The target, phosphate regulon transcriptional regulatory protein PhoB from Helicobacter (possibly a single domain of it): MIFVVDDENDLRELIQYTLSTKDLASKGFDNPLEMLNELNKLDSKDLPKLILLDVGLPQISGIDTLKKLKQKSHTRDIPVIMLTAKNSEIDKVNGLDGGADDYITKPFGVLELLARVNAVLRRNNALAADEYSFKEVVLNPKTHTVSVANEPVSLTFKEFELLELFLSKPNLVFTREQLLDSIWGSEFQTRTVDVHINTLRTKLGDTGKYIKTIRGVGYKVAE

The starting design, an 85-residue minibinder: GEEEARDQVEDELDEVYLTPDPEERVRRLSEIIDRVTKAGEAREPAIRMIIMVAKDAVLDAFNAGEYRAAARAYRLLQRAEGELQ

Folding the sequences together gives this model.
């Protein structure tokens, strides 16, 4: 169970939806007092494994809420990731005894959120590869990051899934039907695969040349 | 025919995928949902394609830090899921 404390309803729902895509259960709170009251009622075995805590909360700030969590033996060991709007807020949290376990600066994306949550929960499960690479292209499934020649590359969710699949099995030909079934499902036609291959190649720049078309069959990553 | 209508929906959804601006993606997706649901009985395969594109629109907009577009895409996703009951 992950507690999400943010007074902005839309962002709170988006965080919870994102967590649900990775089977991470969550409970949302629009104010920290309700969250603190819930924690006081829970047995230690039922405590959340992580709290995502916005700094800019009404009534009682996220920083003051963090202080309260760290003061009590019941809650002090719960990992906390602070959601901050400014670097100056990070400095204030760093000045606290115990501090937060990590920070995410707004605006943040799906991949950054999941990477930091997984790191704190130690959900880099034993079956996931540490890192995939092919030439200058590096993809880290644990941190959900992609780089080309050490420069970050921003991919859509589907582009990331495509690249991860290719890099997990270099030189293997994936048919258009295999790619479609793995990533989109049978309601779509294989032309949707071609659309996404083209956008992925473009975003990879010169290294897009490593995504090879096997005429009449599909695609692979190869020299 | 029914196959031609499904192909047209898929072609429109491919155009949504090609649209880089998150707000424009949401606008186009909303127009597709409106038309598909007005056509009488909702066709389950078309609704399932719309759901997939809406899920991607939520995550892509959120990943870009476009929270307003992501929230609007999330409302469209909930609406499309409601059509399947």
């Amino acid at each position: 169970m992950i507690f999400v404390v943010d007074d902005e309803n839309d962002l709170r729902e988006l965080i919870q939806y994102t967590l649900s895509t990775k089977d991470l259960a969550s409970k949302g709170f629009d104010n920290p007092l309700e969250m603190l009251n819930e924690l006081n009622k829970l047995d230690s075995k039922d405590l959340p494994k992580l709290i995502l805590l916005d700094v800019g909360l009404p009534q009682i700030s996220g920083i003051d809420t963090l202080k309260k969590l760290k003061q009590k033996s019941h809650t002090r060991d719960i990992p906390v990731i602070m959601l901050t709007a400014k670097n100056s807020e990070i400095d204030k949290v760093n000045g606290l005894d115990g501090g937060a376990d990590d920070y995410i600066t707004k605006p943040f994306g799906v991949l950054e959120l999941l990477a930091r949550v997984n790191a704190v929960l130690r959900r880099n499960n034993a079956l996931a590869a540490d890192e995939y690479s092919f030439k200058e292209v590096v993809l880290n499934p644990k941190t959900h990051t992609v780089s080309v020649a050490n420069e970050p590359v921003s991919l859509t969710f589907k582009e990331f899934e495509l690249l991860e699949l290719f890099l997990s099995k270099p030189n293997l030909v994936f048919t258009r039907e295999q790619l479609l079934d793995s990533i989109w499902g049978s309601e779509f036609q294989t032309r949707t695969v071609d659309v996404h291959i083209n956008t992925l190649r473009t975003k990879l720049g010169d290294t897009g040349k490593y995504i090879k078309t096997i005429r009449g069959v599909g695609y692979k990553v190869a020299e | 025919g029914e196959e031609e209508a499904r192909d047209q929906v898929e072609d429109e959804l491919d155009e949504v995928y090609l649209t880089p601006d998150p707000e424009e993606r949401v606008r186009r997706l909303s127009e597709i949902i409106d038309r598909v649901t007005k056509a009488g009985e909702a066709r389950e395969p078309a609704i399932r394609m719309i759901i997939m594109v809406a899920k991607d629109a939520v995550l892509d907009a959120f990943n870009a830090g476009e929270y307003r577009a992501a929230a609007r895409a999330y409302r469209l996703l909930q609406r499309a899921e409601g059509e399947l009951q």

The site spans two regions of PhoB. In one, target L11, L14, Y17 and P107 to L111 meet the end of binder helix 3 and helix 4. In the other, target T156 to K158 and W184 to H196 meet binder helices 1 and 3. All structures and outcomes here are computed, so each verdict reflects a predicted interface and no measured affinity.

Each variant is made from the best design so far, the incumbent, and compared with it. Target residues are always marked as such, and all others belong to the binder.

What happens with D11->N and F62->Y together? D11 in helix 1 forms a salt bridge with target R191, while F62 in helix 3 nestles among target L11, L14, I15, T18, F108 and V110.

Prediction: The variant is less likely to bind, by the model, and the starting design stays. N11 hydrogen-bonds to target R191, and Y62 retains only target L14 and V110. A hydroxyl probably suits this greasy pocket poorly, though the pair does not isolate either mutation.

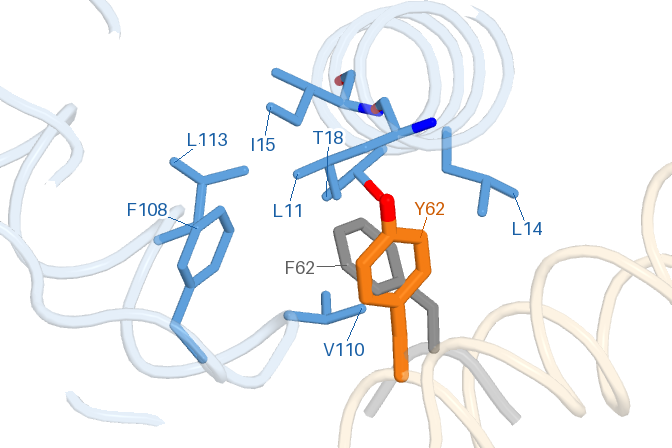
F62->Y among target L11, L14, I15, F108 and V110, with the old side chain gray, the new one orange and target residues blue. In every panel, a dashed line is a polar contact in that particular model; the text follows the consensus of the predictions, so the two can differ.

How does A70->V fare? This small helix 4 residue rests against target L14.

Prediction: Predicted binding is far weaker, and alanine stays. The model cannot place the binder with confidence, so there are no new contacts to read. The helix may approach the target too closely here to admit a branched side chain.

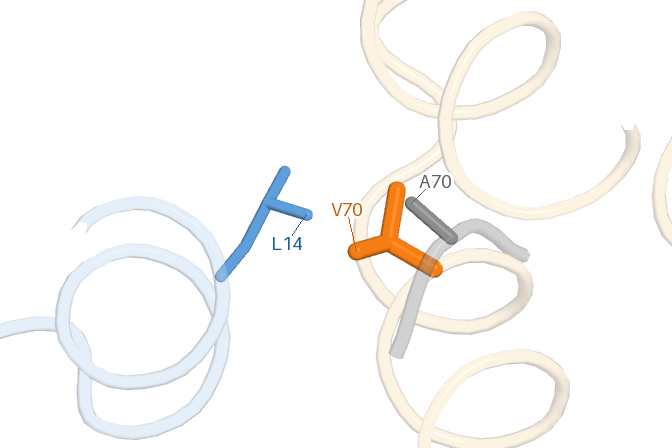
A70->V beside target L14.

What does L59->Q do? In helix 3, L59 touches target Y17, V110 and F157.

Prediction: The mutation gives weaker predicted binding and is dropped. Q59 keeps only target F157. The likely cost is that the polar amide gives up nonpolar contact without finding a new partner in return.

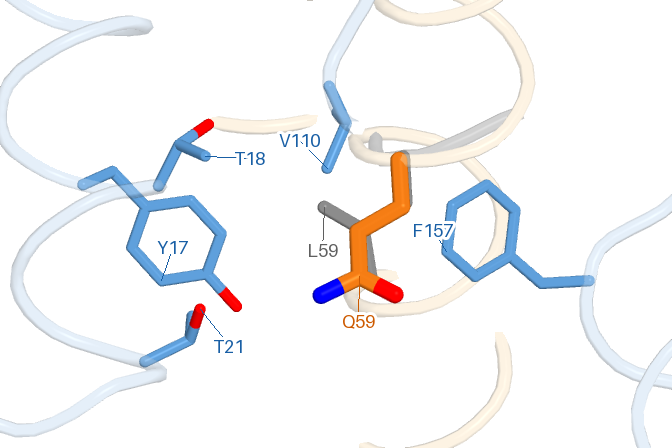
L59->Q with target Y17, T18, T21, V110 and F157.

And V58->L, one residue earlier? The valine lies against target Y17.

Prediction: By the model, this variant is less likely to bind, so the incumbent stands. L58 reaches target L14 as well as target Y17, and binder Y67 also gains target L14. However, L59 leaves target Y17, and N63 loses its contact with target V110 and its hydrogen bond to the target L111 backbone. The extra bulk seems to nudge neighboring residues out of place.

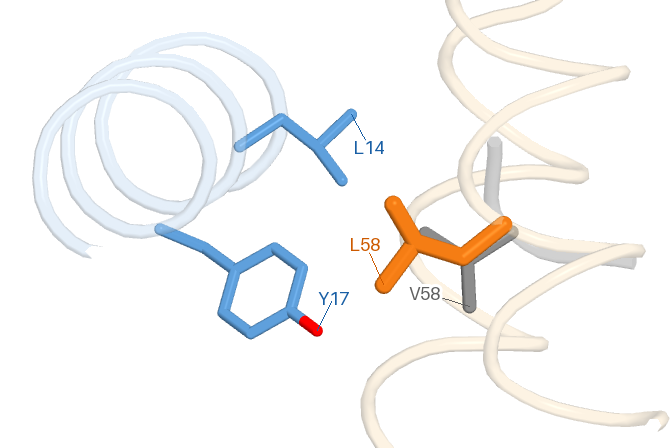
V58->L next to target L14 and Y17.

What follows from V53->Y with K55->L? Both are in helix 3, where V53 contacts target F188 and K55 only grazes target Y17.

Prediction: The pair makes predicted binding much weaker, and neither mutation is kept. No reliable arrangement of the complex emerges. Tyrosine could crowd target F188, but losing the lysine may also matter.

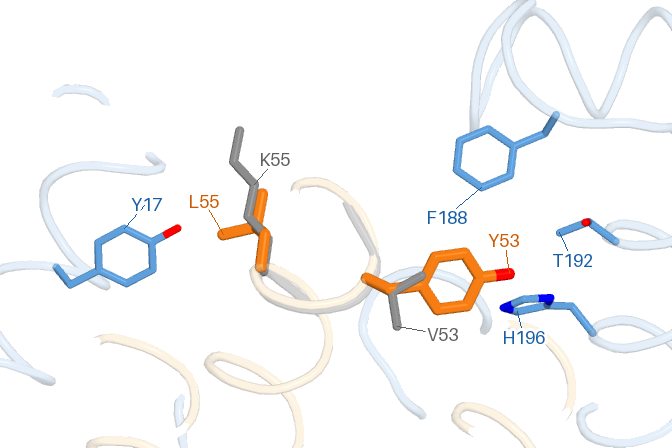
V53->Y and K55->L with target Y17, F188, T192 and H196.

What about D14->L in helix 1? The aspartate makes a salt bridge to target R191 and a hydrogen bond to target T192.

Prediction: Predicted binding is stronger, and this variant becomes the incumbent. Binder L14 settles against target T192 and V195, while binder Y17 gains contact with target K158. The methyl groups of that threonine and valine plausibly favor a nonpolar neighbor enough to outweigh the lost polar bonds.

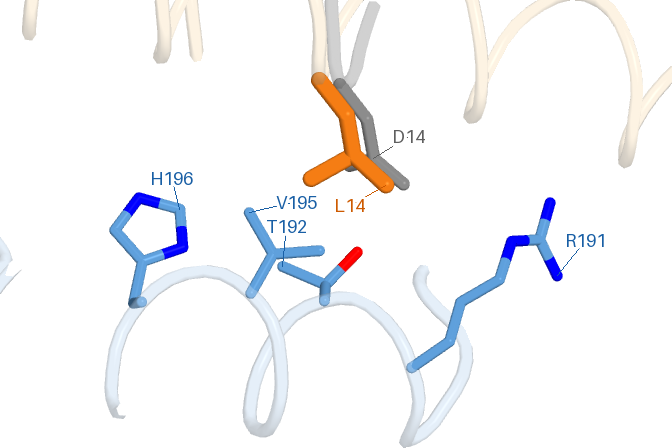
D14->L facing target R191, T192, V195 and H196.

How does L14->M compare at the same position? The leucine it replaces touches target T192 and V195.

Prediction: Methionine leaves the design less likely to bind, by the model, and leucine stays. M14 touches the same residues, but target R191 loses a salt bridge with binder D7 and contact with binder E10. The longer, more flexible chain may seat helix 1 less well.

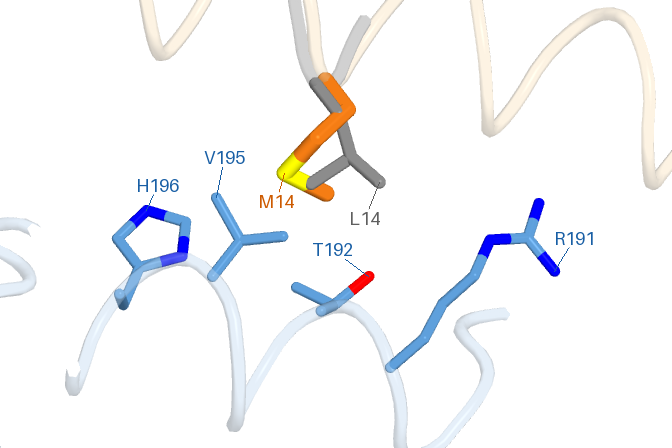
L14->M with target R191, T192, V195 and H196.

What is the effect of D60->E? In helix 3, D60 touches target T156 and hydrogen-bonds to the backbone of target F157.

Prediction: This variant is more likely to bind, by the model, and takes over as incumbent. E60 preserves both interactions and also lies against target F157. Elsewhere, L59 picks up contact with target V110, and binder Y17 loses target K158. The added methylene probably supplies contact surface while keeping the acid within reach of the backbone.

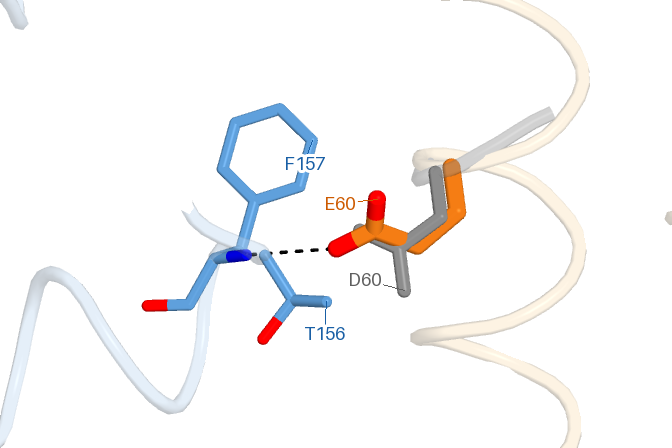
D60->E beside target T156 and F157.

What does D11->Q do alone? It replaces the helix 1 aspartate that forms a salt bridge with target R191.

Prediction: Predicted binding is about the same, and D11 stays. Q11 merely brushes target R191, which binder L14 now contacts. The salt bridge appears dispensable, which hints that F62->Y was the costlier mutation in the first variant.

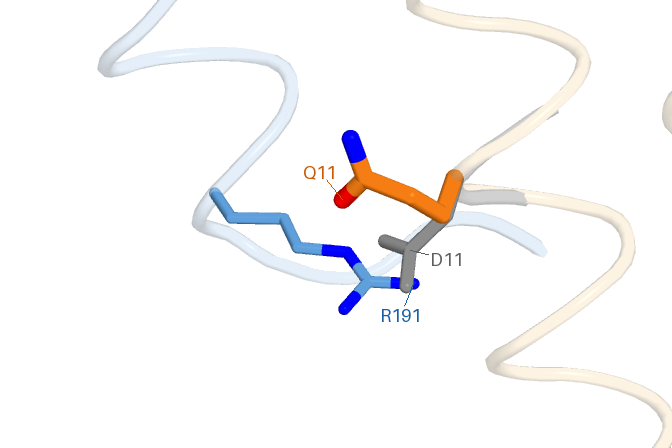
D11->Q near target R191.

How do V58->T and G65->R fare together? V58 in helix 3 contacts target Y17, and G65, in the loop before helix 4, hardly reaches target F108.

Prediction: The pair yields stronger predicted binding, and both mutations enter the incumbent. T58, similar in size to valine, still touches target Y17. R65 lies along target P107 and F108, hydrogen-bonds to the target P107 backbone and forms a salt bridge with target E112. These contacts might help, but this variant cannot assign the gain to either mutation.

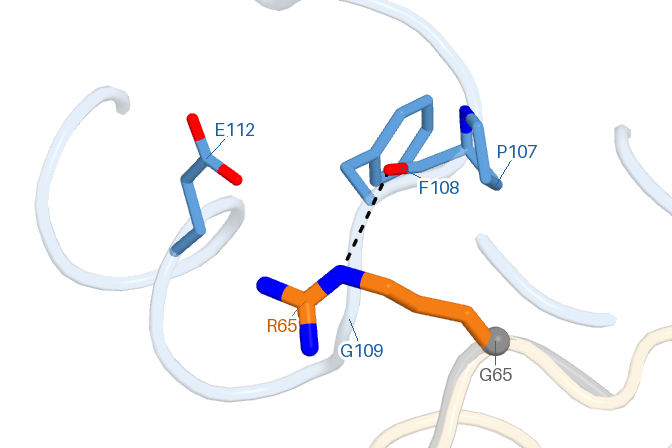
G65->R with target P107, F108, G109 and E112.

What comes of T37->V? This helix 2 residue has no lasting contact with the target.

Prediction: The design is about as likely to bind as before, by the model, and T37 remains. Valine makes no steady contact either, which probably explains the indifference.

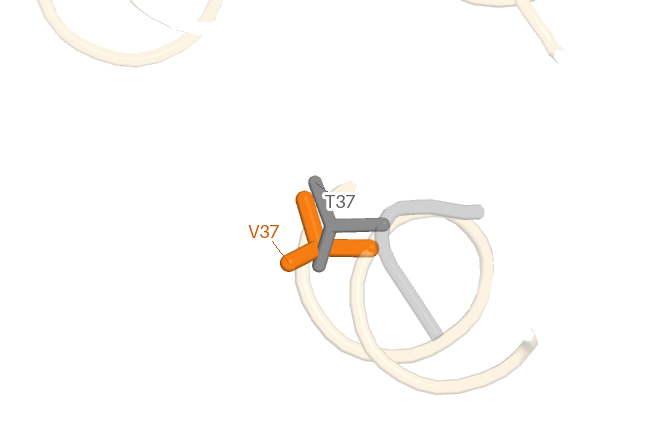
T37->V, with no target residue close enough to draw.

And E2->P with E31->A? These glutamates, in helices 1 and 2 respectively, do not consistently touch the target.

Prediction: There is essentially no change in predicted binding, so the incumbent holds. Neither replacement engages the target. Proline often disrupts helices, but is presumably tolerated so near the start of one.

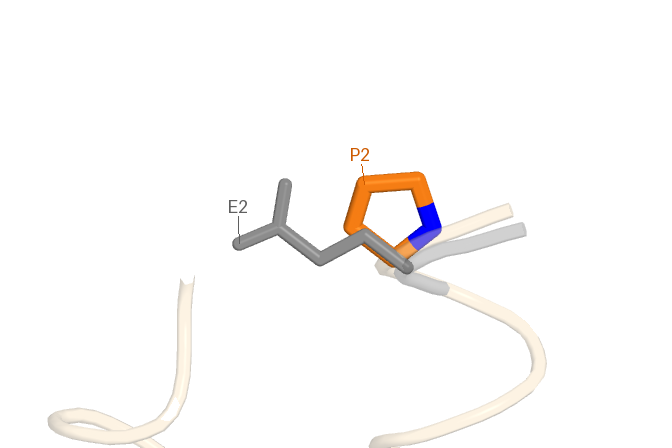
E2->P, with no target residue near enough to appear.

What happens when D7->Q, E10->S and L59->R are combined? In helix 1, D7 hydrogen-bonds to target Q189 and, through its backbone, to target R191. E10 touches target F188, hydrogen-bonds to target T192 and the target Q189 backbone, and forms a salt bridge with target R191. In helix 3, L59 currently contacts target Y17, T21, V110 and F157.

Prediction: By the model, the combination is more likely to bind, and all three mutations are carried forward. Q7 and S10 both touch target Q189, with S10 keeping the backbone hydrogen bond. R59 retains target F157 and forms a salt bridge with target E161, despite the like charge of nearby target K158. Binder L13 gains target F188, binder L14 gains target R191, and Y74 loses target E13. The new charge pair may repay the lost nonpolar contact as Q59 could not, although the helix 1 mutations could equally be responsible.

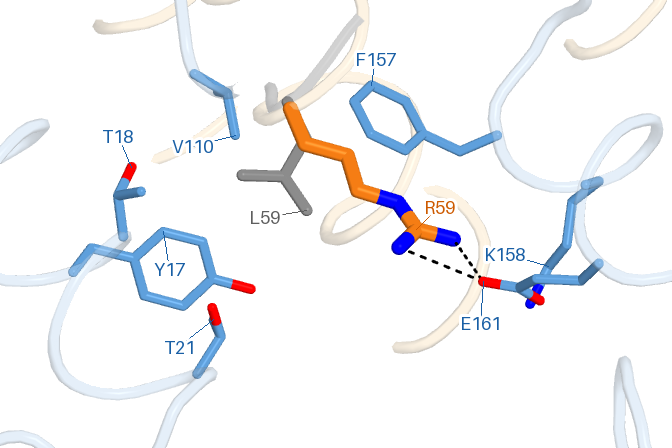
L59->R among target Y17, V110, F157, K158 and E161.

What does D56->N do? In helix 3, D56 lies against target K158 and forms a salt bridge with it.

Prediction: Predicted binding becomes far weaker, and aspartate stays. N56 still touches target K158 but loses the salt bridge, and M52 parts from target K158 and W184. New hydrogen bonds from the Q7 backbone and D11 to target Q189, and contact between binder Y17 and target F188, do not compensate. Because asparagine is nearly the same shape as aspartate, the charge is probably what matters.

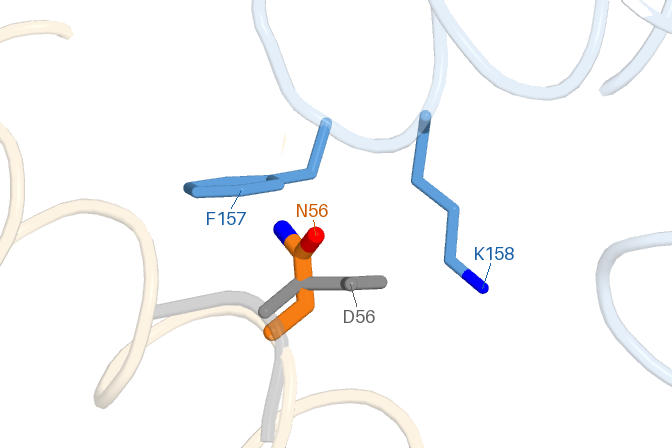
D56->N beside target F157 and K158.

How does R65->A fare? The loop arginine touches target P107 and F108, hydrogen-bonds to the former's backbone and pairs with target E112.

Prediction: Predicted binding is roughly unchanged, and R65 is retained. A65 touches only target P107, which Y67 no longer contacts. The arginine's polar bonds therefore seem to add little. The earlier gain may have come from T58, or simply from replacing a flexible glycine.

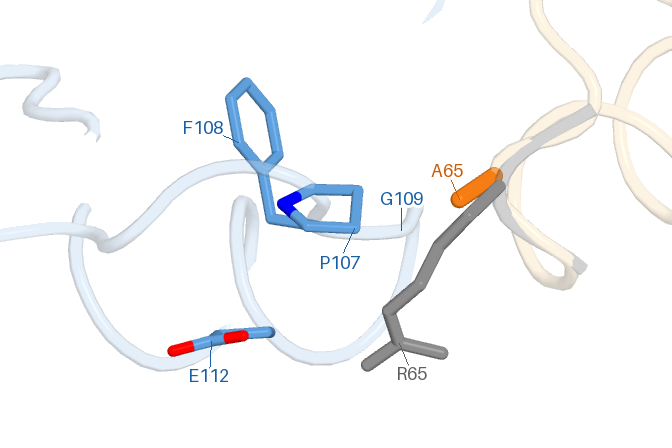
R65->A with target P107, F108, G109 and E112.

What results from Y17->N, N63->Y and A71->V together? Binder Y17 in helix 1 contacts target K158, W184 and H196. N63 in helix 3 hydrogen-bonds to the backbone of target V110 and L111 and touches target F157. A71 in helix 4 rests on target D10.

Prediction: This variant is far less likely to bind, by the model, and is discarded. The binder finds no dependable position on the target. Losing an aromatic contact, breaking backbone hydrogen bonds and crowding a close approach are all plausible causes that cannot be separated here.

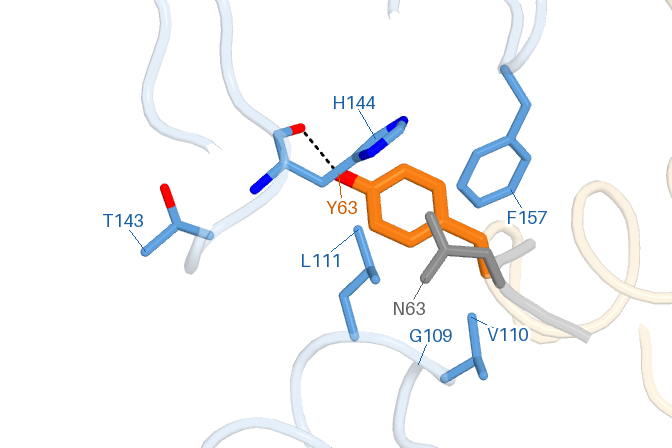
N63->Y with target G109, V110, L111, T143, H144 and F157.

What is the effect of Y74->F? This helix 4 tyrosine leans on target Y17.

Prediction: By the model, binding is about equally likely, and the incumbent stands. F74 keeps the contact with target Y17, while M52 loses target W184. The ring apparently suffices without its hydroxyl.

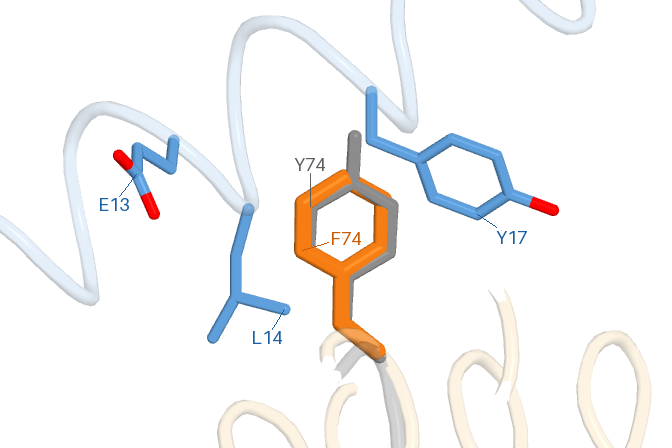
Y74->F near target E13, L14 and Y17.

The best design overall carries D7->Q, E10->S, D14->L, V58->T, L59->R, D60->E and G65->R, and its predicted binding is far stronger than that of the start.

Its sequence: GEEEARQQVSDELLEVYLTPDPEERVRRLSEIIDRVTKAGEAREPAIRMIIMVAKDATREAFNAREYRAAARAYRLLQRAEGELQ

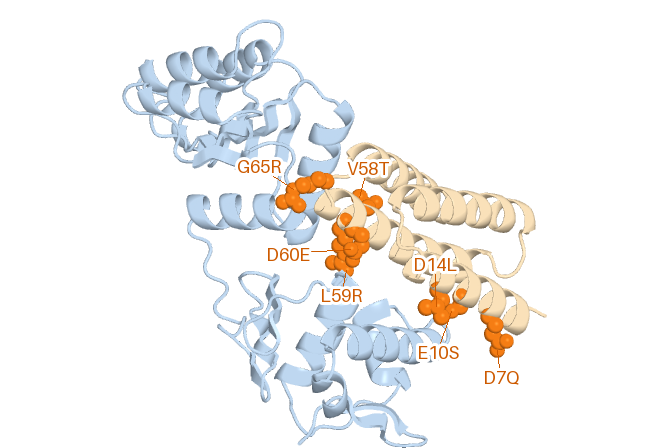
The whole final complex, with the target pale blue, the binder pale orange and side chains that differ from the start as orange spheres.

What, then, does this target want from a binder? The predictions most clearly favor a negative charge at binder position 56 opposite target K158, leucine at 14 against target T192 and V195, glutamate at 60 reaching the target F157 backbone, and a small alanine at 70 against target L14. They disfavor a neutral amide at 56, methionine or aspartate at 14, added bulk at 58 or 70, and glutamine at 59.

With less certainty, because the evidence comes from combined mutations, they favor phenylalanine at 62 in the nonpolar pocket, asparagine at 63 bonding to the target backbone, tyrosine at 17 beside target W184, compact residues at 53 and 71, and arginine at 59 near target E161. The salt bridges at 11 and 65 and the hydroxyl at 74 appear optional, so the predictions leave room for variation there while favoring a close fit on the nonpolar patches and an intact charge pair with target K158.